# A Nanobody Against a Nocardia Family I36 Peptidase Inhibitor

Target, a peptidase inhibitor family I36 protein from Nocardia: MFSFSKFAALTAAVSSIFLLQMGTAEADGNGSGTCRQDRFCGWSEVGYTGADFHSKSPEGCWDTTPIRSAHNALNQKVTLWANSNCTGKSIVLDARTVYRGIGFLAHSMSPA

Starting nanobody, numbered sequentially like the target: EVQLVESGGGLVQAGGSLRLSCVASGIIIRFQRIAWYRQPPGNERDWVATIGNRRTYYADSVKGRFTVSRDNAKNTLYLQMNSLEPEDTATYYCWDDDRDIWGQGTLVTVSS

Folding the sequences together gives this model.
Amino acid sequence: MFSFSKFAALTAAVSSIFLLQMGTAEADGNGSGTCRQDRFCGWSEVGYTGADFHSKSPEGCWDTTPIRSAHNALNQKVTLWANSNCTGKSIVLDARTVYRGIGFLAHSMSPA
Amino acid sequence: EVQLVESGGGLVQAGGSLRLSCVASGIIIRFQRIAWYRQPPGNERDWVATIGNRRTYYADSVKGRFTVSRDNAKNTLYLQMNSLEPEDTATYYCWDDDRDIWGQGTLVTVSS
């Protein structure tokens, strides 16, 4: 005697945990928040969660709220920097790309 | 929840001055691109001024008369309006350009 309901419950639970643990953009690439097209969006925690930061376009060096994950929905690359005033460790984020974790805590942004 | 609340509108005689406030919550105003717009009665919204990264930009019609400033401790944007003219009569809005969020507006009436 075989019960589909028992397997379905286990599969659903594993799928939910797996999606959260893999850090893919299961929330349609925007994590807990929406990122408008042609915006840069950053979040204080990995996985697109926590306090958010939005920018329509980079123009020189711009200090940000803390960023650990990002959705660069712009049509251009951006650079995130560990320190304010665009100094310290950095990462270049590709256009139209999501980053579940950038590998450090960023505090500023500039054009690439 | 992000909110922008304008205040300080009222009736003023031509040649007079008025200071509008835009109090923000749910964002840290110093990290955001914020603009002032106005909507004259029966007309479309017109851009007035934008506070950006290192500069403030003004529409030609208000240059030299209007000044935007920011008080980061109060999370508040100001619009100082001097030498007011009857054509400055409008509902004034602040707008978070980065998030596309509008305030409710405050009415300014300039009598001749």
């Amino acid at each position: 005697m075989f019960s589909f309901s028992k397997f379905a419950a286990l599969t659903a639970a594993v799928s939910s945990i797996f999606l959260l643990q893999m850090g893919t953009a299961e929330a349609d690439g925007n994590g807990s928040g929406t990122c408008r097209q042609d915006r840069f969006c950053g979040w204080s925690e990995v996985g697109y969660t926590g306090a958010d930061f939005h920018s329509k376009s980079p123009e020189g060096c711009w200090d940000t709220t803390p960023i650990r994950s990002a959705h660069n929905a712009l049509n251009q690359k951006v650079t995130l920097w560990a320190n304010s005033n665009c100094t310290g460790k950095s990462i270049v984020l590709d256009a139209r790309t999501v980053y579940r974790g950038i590998g450090f805590l960023a505090h500023s942004m500039s054009p690439a | 929840e992000v909110q922008l609340v304008e205040s300080g509108g009222g009736l003023v005689q031509a040649g007079g001055s008025l200071r509008l406030s835009c109090v923000a919550s749910g964002i840290i105003i110093r990290f955001q691109r914020i603009a002032w717009y106005r909507q004259p009665p029966g007309n479309e919204r017109d851009w007035v001024a934008t506070i950006g990264n290192r500069r403030t930009y003004y529409a030609d019609s208000v240059k030299g008369r209007f000044t935007v400033s920011r008080d980061n401790a109060k999370n508040t944007l100001y619009l100082q309006m001097n030498s007011l003219e009857p054509e400055d009569t409008a509902t004034y809005y602040c707008w978070d350009d980065d998030r596309d969020i509008w305030g409710q507006g405050t009415l300014v009436t300039v009598s001749s």

Every structure described here, and the effect of every sequence change, was inferred from a computer model's prediction of the interface; nothing was measured.

## Phe31 and the charged residues of CDR3

The first variant combined Phe31Ser in CDR1 with Asp98Leu and Asp100Lys in CDR3. It was a much poorer predicted binder than the starting design, which remained the best design so far. There, the binder's Phe31 packed against target Phe53, Asp63, Thr64 and Thr65. Asp98 hydrogen-bonded through its side chain to the backbone of target Lys56, and Asp100 formed a salt bridge with target Arg36. The model could not place the variant reliably, so its new contacts are unknown. One likely factor is charge, since Lys100 would bring a positive group towards positive Arg36, but the three swaps cannot be separated.

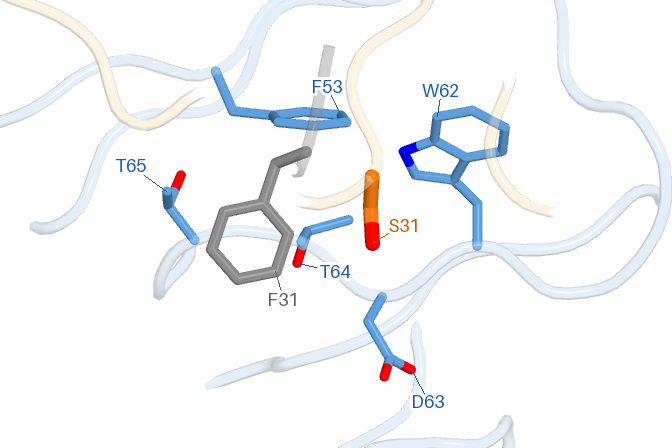
Phe31Ser laid onto the earlier design's pose, with the old side chain in gray, the new one in orange and target Phe53, Trp62, Asp63, Thr64 and Thr65 in blue. In every panel, a dashed line is a polar contact in that particular model; some don't hold up in repeat predictions, and the text doesn't count them.

The next variant joined Gln32His in CDR1 to Arg99Gln + Asp100Gln in CDR3. This set, too, was predicted to be very harmful, and the starting design was kept. Gln32 had made only glancing contact with the target. Arg99, by contrast, formed a salt bridge with target Asp52, hydrogen-bonded to that residue's backbone and packed on target His54, while Asp100 paired with target Arg36. Glutamine is polar but uncharged, so both salt bridges would be lost, which probably contributed. No trustworthy pose showed what replaced them.

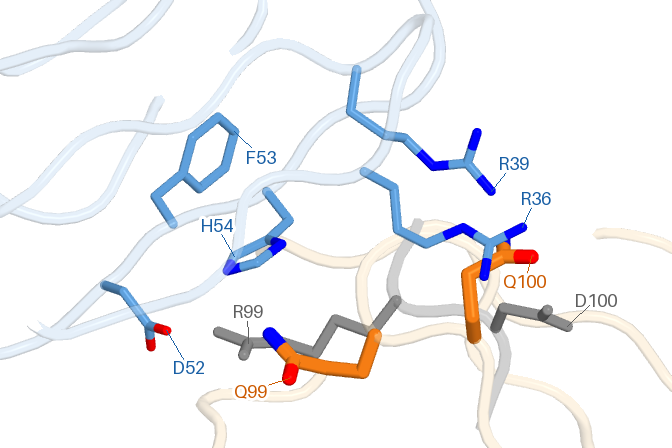
Arg99Gln and Asp100Gln laid onto the earlier design's pose, with target Arg36, Arg39, Asp52, Phe53 and His54.

Gln32His returned in the third variant, now with Asn53Ser in CDR2 and Arg99Asn in CDR3. The combination was a poorer predicted binder, though the drop was less severe, and none of it was carried forward. In the best design so far, the side chain of Asn53 hydrogen-bonded to the backbone of target Cys61 and the residue packed on target Trp62. Serine can still hydrogen-bond but is smaller. Asparagine at 99 has no charge to offer target Asp52, a plausible part of the loss. Again the model left the new contacts unresolved.

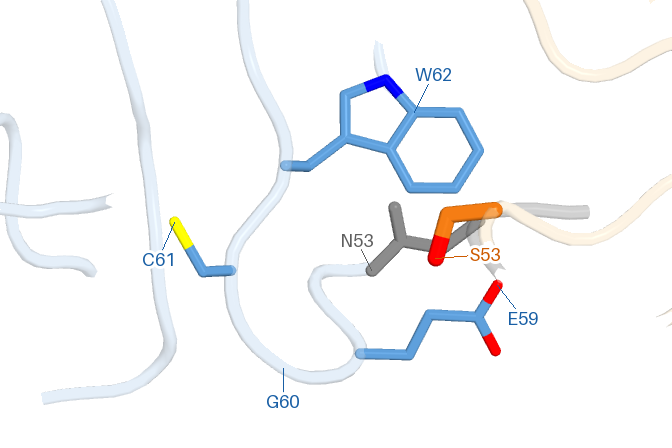
Asn53Ser laid onto the earlier design's pose, with target Glu59, Gly60, Cys61 and Trp62.

Phe31Leu + Asp98Trp changed one residue in each of CDR1 and CDR3. The pair was predicted to be strongly harmful, so the starting residues stayed. Leucine is hydrophobic like phenylalanine but lacks its aromatic ring. Tryptophan is much larger than aspartate and has no negative charge. Asp98 had packed on target His54 and Ser55 as well as bonding to the backbone of target Lys56, and losing its acidic group may have mattered. With no confident pose for the variant, the share of each swap stays open.

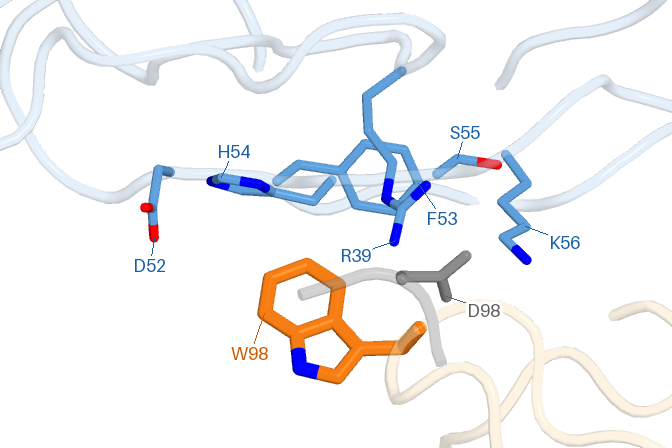
Asp98Trp with target Arg39, Asp52, Phe53, His54, Ser55 and Lys56.

## Around Lys56 and Asp52 of the target

Another variant paired Gln32Val in CDR1 with Asp97Tyr in CDR3. It came out as a poorer predicted binder, and the best design so far was unchanged. Asp97 had formed a salt bridge with target Lys56, and its backbone had hydrogen-bonded to target Arg39. Tyrosine carries no negative charge to answer the lysine, and valine gives up glutamine's polar group, though Gln32 had touched the target only lightly. Either change could have contributed; the unsettled model does not say which.

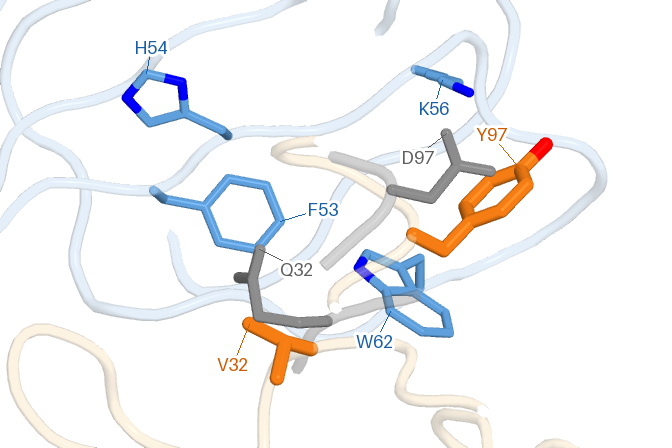
Asp97Tyr and Gln32Val with target Phe53, His54, Lys56 and Trp62.

Ile28Ser + Gln32His + Arg99Tyr altered two CDR1 residues and one in CDR3. The prediction was much worse than for the starting design, which was retained. Ile28 and Gln32 had only slight contact with the target, whereas Arg99 held target Asp52 by both charge and hydrogen bonding. Tyrosine could offer an aromatic surface near target His54, but not the positive charge for Asp52. That missing charge is a reasonable suspect, although the variant's own contacts could not be read with confidence.

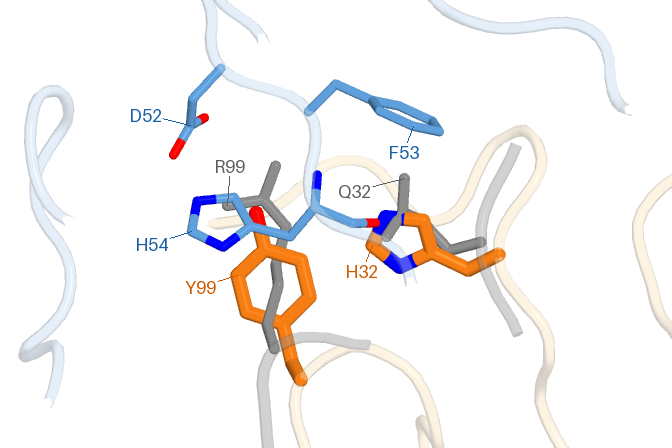
Arg99Tyr and Gln32His with target Asp52, Phe53 and His54.

In the variant Arg33Asn + Arg99Lys, the CDR3 swap preserved a positive charge. Even so, the pair was a far poorer predicted binder and was not adopted. The side chain of Arg33, in CDR1, had hydrogen-bonded to the backbone of target Ser57. Asparagine is shorter and uncharged, and lysine differs from arginine in shape and hydrogen-bonding capacity. Keeping charge at position 99 was therefore not enough to rescue this combination, but the contacts do not reveal which swap did the damage.

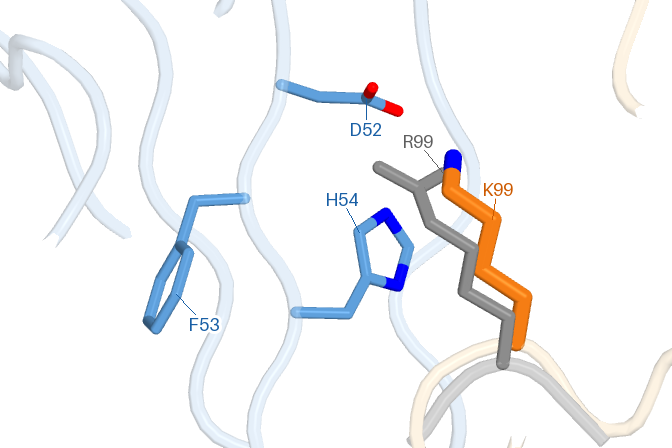
Arg99Lys laid onto the earlier design's pose, with target Asp52, Phe53 and His54.

## CDR2 and its neighbors

Arg30Leu in CDR1 was tried together with Gly52Tyr in CDR2. The result was a poorer predicted binder, and both original residues were kept. Arg30 had formed a salt bridge with target Asp63, which an uncharged leucine cannot do. Gly52 had merely grazed target Trp62, and tyrosine would place a bulky aromatic side chain where there had been none. Loss of the charge pair is one possible cause, crowding another; no dependable pose distinguished them.

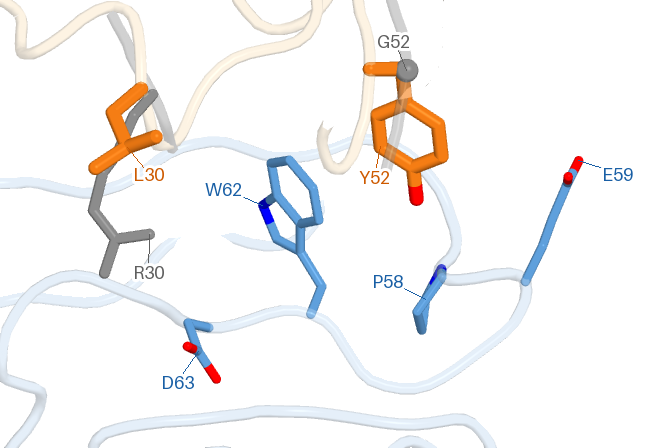
Gly52Tyr and Arg30Leu with target Pro58, Glu59, Trp62 and Asp63.

Two CDR1 swaps, Phe31His + Arg33Trp, made up the following variant. They were predicted to be harmful together, and the best design so far stood. Histidine is aromatic but smaller and more polar than phenylalanine, so it may suit the packing against target Phe53 and Thr65 less well. Tryptophan removes the positive charge of Arg33, which had reached the backbone of target Ser57. How either new side chain would sit remained uncertain.

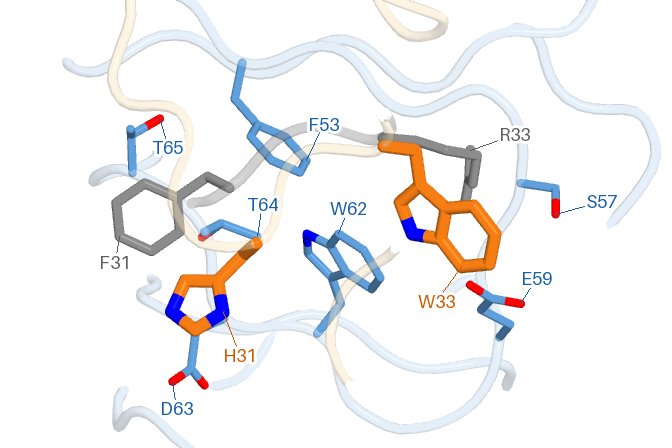
Phe31His and Arg33Trp laid onto the earlier design's pose, with target Phe53, Ser57, Glu59, Trp62, Asp63, Thr64 and Thr65.

Asn53Gly in CDR2 was then combined with Asp98Lys in CDR3. This was a much poorer predicted binder, so neither swap was carried forward. Glycine has no side chain with which to replace Asn53's hydrogen bond to the backbone of target Cys61. Lysine reverses the charge at position 98, close to target Arg39 and Lys56, and repulsion there is a likely contributor. The prediction did not settle on a pose that could test the idea.

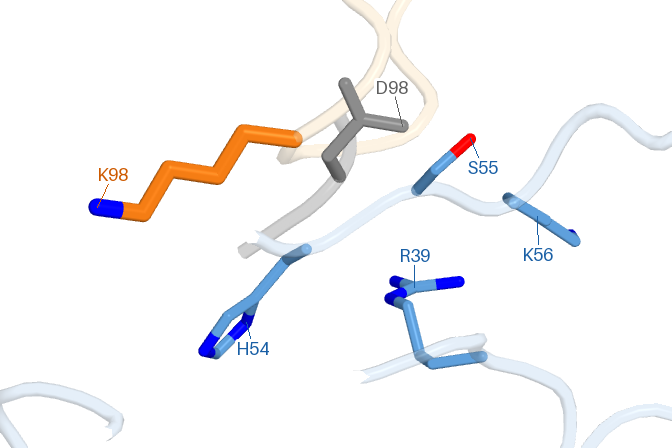
Asp98Lys with target Arg39, His54, Ser55 and Lys56.

Gly52Lys in CDR2 and Asp97Trp in CDR3 came next. Together they gave a much better predicted binder, and both were carried forward. Lys52 formed a modelled salt bridge with target Glu59, a contact glycine could not make. Trp97 gave up the salt bridge with target Lys56 but packed on that residue and on target Trp62. Some contacts disappeared, including Phe31's backbone hydrogen bond to target Trp62 and Arg33's bond to the backbone of target Ser57. The new charge pair and aromatic packing may have outweighed these losses, though the credit cannot be divided.

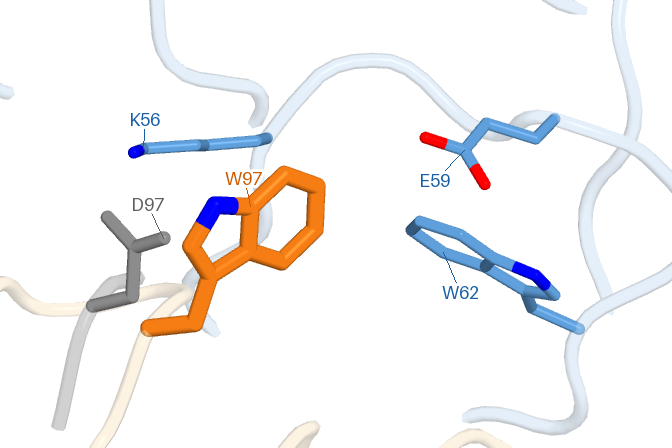
Asp97Trp with target Lys56, Glu59 and Trp62.

On that new background, Arg30Glu + Ile34Met in CDR1 accompanied Trp97Glu in CDR3. The variant was again a much better predicted binder, and all three swaps were kept alongside Lys52. Residues 30 and 34 had no steady target contact before or after. Glu97 exchanged the packing on target Trp62 for a salt bridge with target Lys56, a natural match of opposite charges. Arg33's bond to the backbone of target Ser57 returned, and Gln32 gained one to the backbone of target His54, while Phe31 no longer packed on target Phe53. The contacts favor Glu97 as an explanation but do not isolate it.

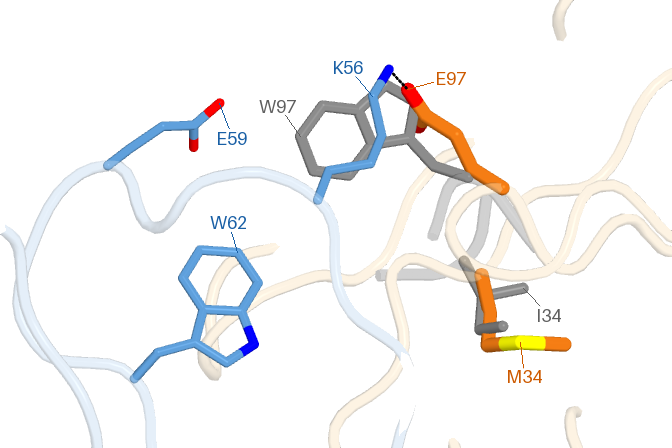
Trp97Glu and Ile34Met with target Lys56, Glu59 and Trp62.

## CDR1 and CDR3 in the revised interface

Phe31Leu + Arg33Asn + Arg99Asn were introduced into this design. They were predicted to be very harmful, and the best design so far was retained. Arg33 now bonded to target Ser55 and to the backbone of Ser57, and packed on target Lys56 and Trp62; Arg99 still paired with target Asp52. Replacing two arginines with shorter, neutral asparagines probably cost contacts, but the variant's pose was too uncertain to confirm it or to separate out Phe31Leu.

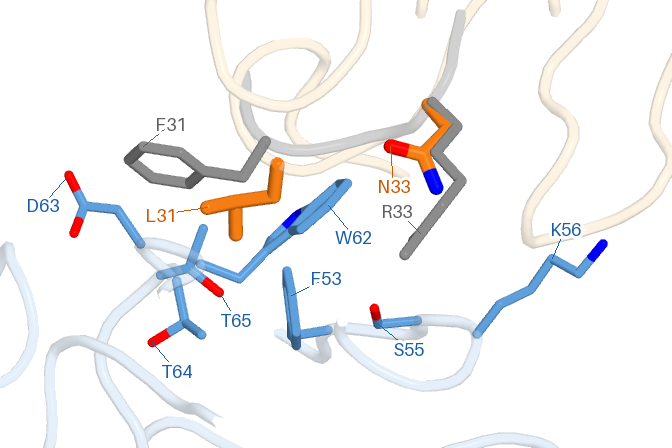
Phe31Leu and Arg33Asn laid onto the earlier design's pose, with target Phe53, Ser55, Lys56, Trp62, Asp63, Thr64 and Thr65.

The next combination was Phe31Ser in CDR1 with Glu97Leu + Asp98Glu in CDR3. It was a far poorer predicted binder and left the best design so far intact. Serine is small and polar where Phe31 had packed on target Asp63, Thr64 and Thr65. Leucine cannot form Glu97's salt bridge with target Lys56, while glutamate at 98 keeps the charge on a longer side chain. Lost packing at position 31 may have contributed, but no reliable pose ranks the three effects.

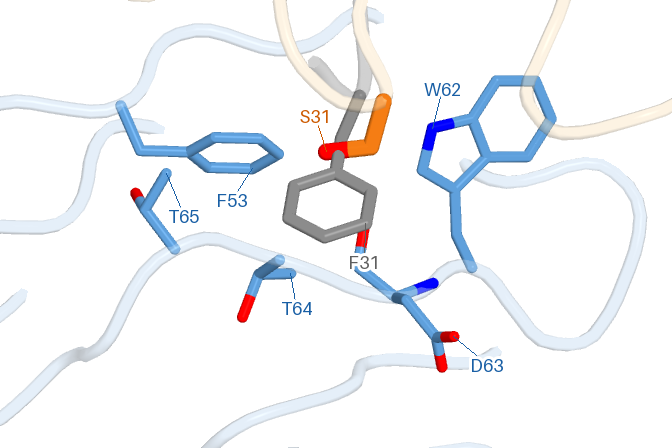
Phe31Ser laid onto the earlier design's pose, with target Phe53, Trp62, Asp63, Thr64 and Thr65.

Ile28Val + Phe31Leu in CDR1 were joined by Asp100Thr in CDR3. The prediction was much worse, and none of the three was adopted. Ile28 packed on target Thr65, and valine is only slightly smaller. Threonine, however, has no charge to maintain Asp100's salt bridge with target Arg36. That loss is a plausible factor, alongside the missing aromatic ring at 31; the unresolved contacts leave their weights unknown.

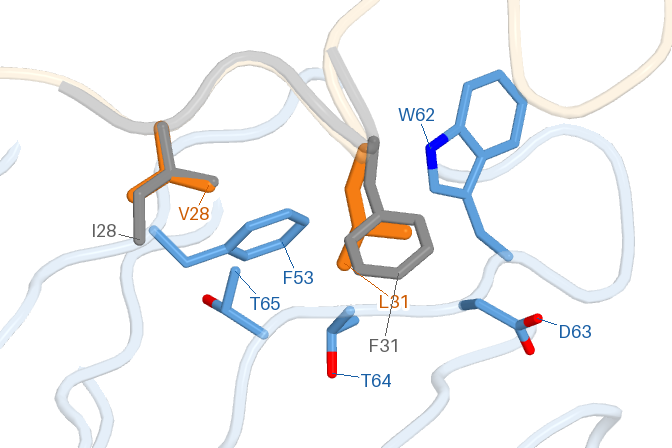
Phe31Leu and Ile28Val laid onto the earlier design's pose, with target Phe53, Trp62, Asp63, Thr64 and Thr65.

Thr56Lys in CDR2 was paired with Arg99Asn in CDR3. This was a much poorer predicted binder, so the binder kept Thr56 and Arg99. Thr56 had no steady contact with the target, whereas Arg99 bonded to target Asp52 and packed on His54. Removing the arginine's charge is therefore the likelier cause, but an effect of the added lysine cannot be excluded without a confident pose.

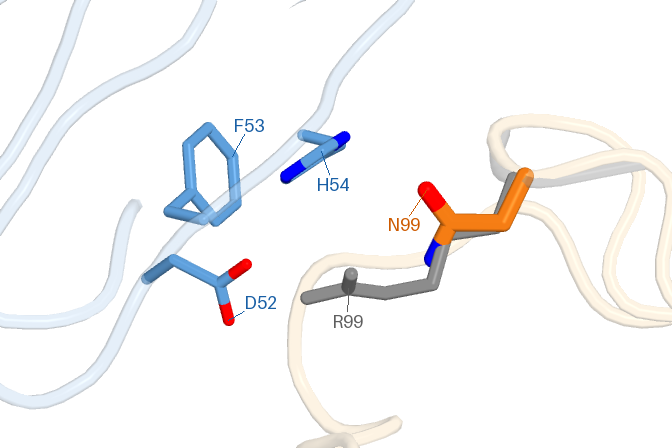
Arg99Asn laid onto the earlier design's pose, with target Asp52, Phe53 and His54.

The overall best design carries Arg30Glu, Ile34Met, Gly52Lys and Asp97Glu relative to the start, and is a much better predicted binder: EVQLVESGGGLVQAGGSLRLSCVASGIIIEFQRMAWYRQPPGNERDWVATIKNRRTYYADSVKGRFTVSRDNAKNTLYLQMNSLEPEDTATYYCWDEDRDIWGQGTLVTVSS

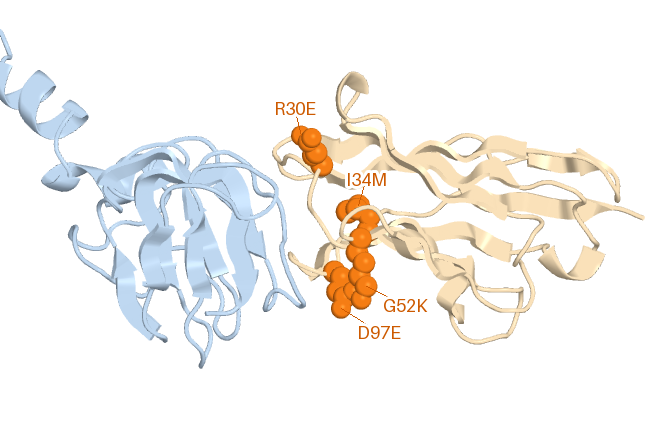
The whole final complex, with the target in pale blue, the binder in pale orange and the side chains of Arg30Glu, Ile34Met, Gly52Lys and Asp97Glu as orange spheres.

## What this target wants from a binder

The predictions favor matching the target's charges. In CDR3, that means an acidic residue at 97 for target Lys56, Asp98 for the backbone of Lys56, Arg99 for Asp52 and Asp100 for Arg36. In CDR2, Lys52 answers Glu59, and Arg54 pairs with Asp63 in the final complex. Position 97 has some latitude, since tryptophan also appeared in an improved design alongside Lys52.

CDR1 appears to need the large aromatic Phe31 against Asp63, Thr64 and Thr65, and Arg33 near Ser55 and Ser57. Asn53 in CDR2 supports the site through Cys61 and Trp62. Replacements at 31, 33, 53, 98, 99 and 100 are best avoided: every variant containing one was predicted to be poorer. Even Arg99Lys, which kept the charge, came in a losing pair. These swaps were always tested in combination, so the advice concerns likely anchors, not proven individual effects. The roles of Glu30 and Met34, which touch nothing steadily, remain unexplained.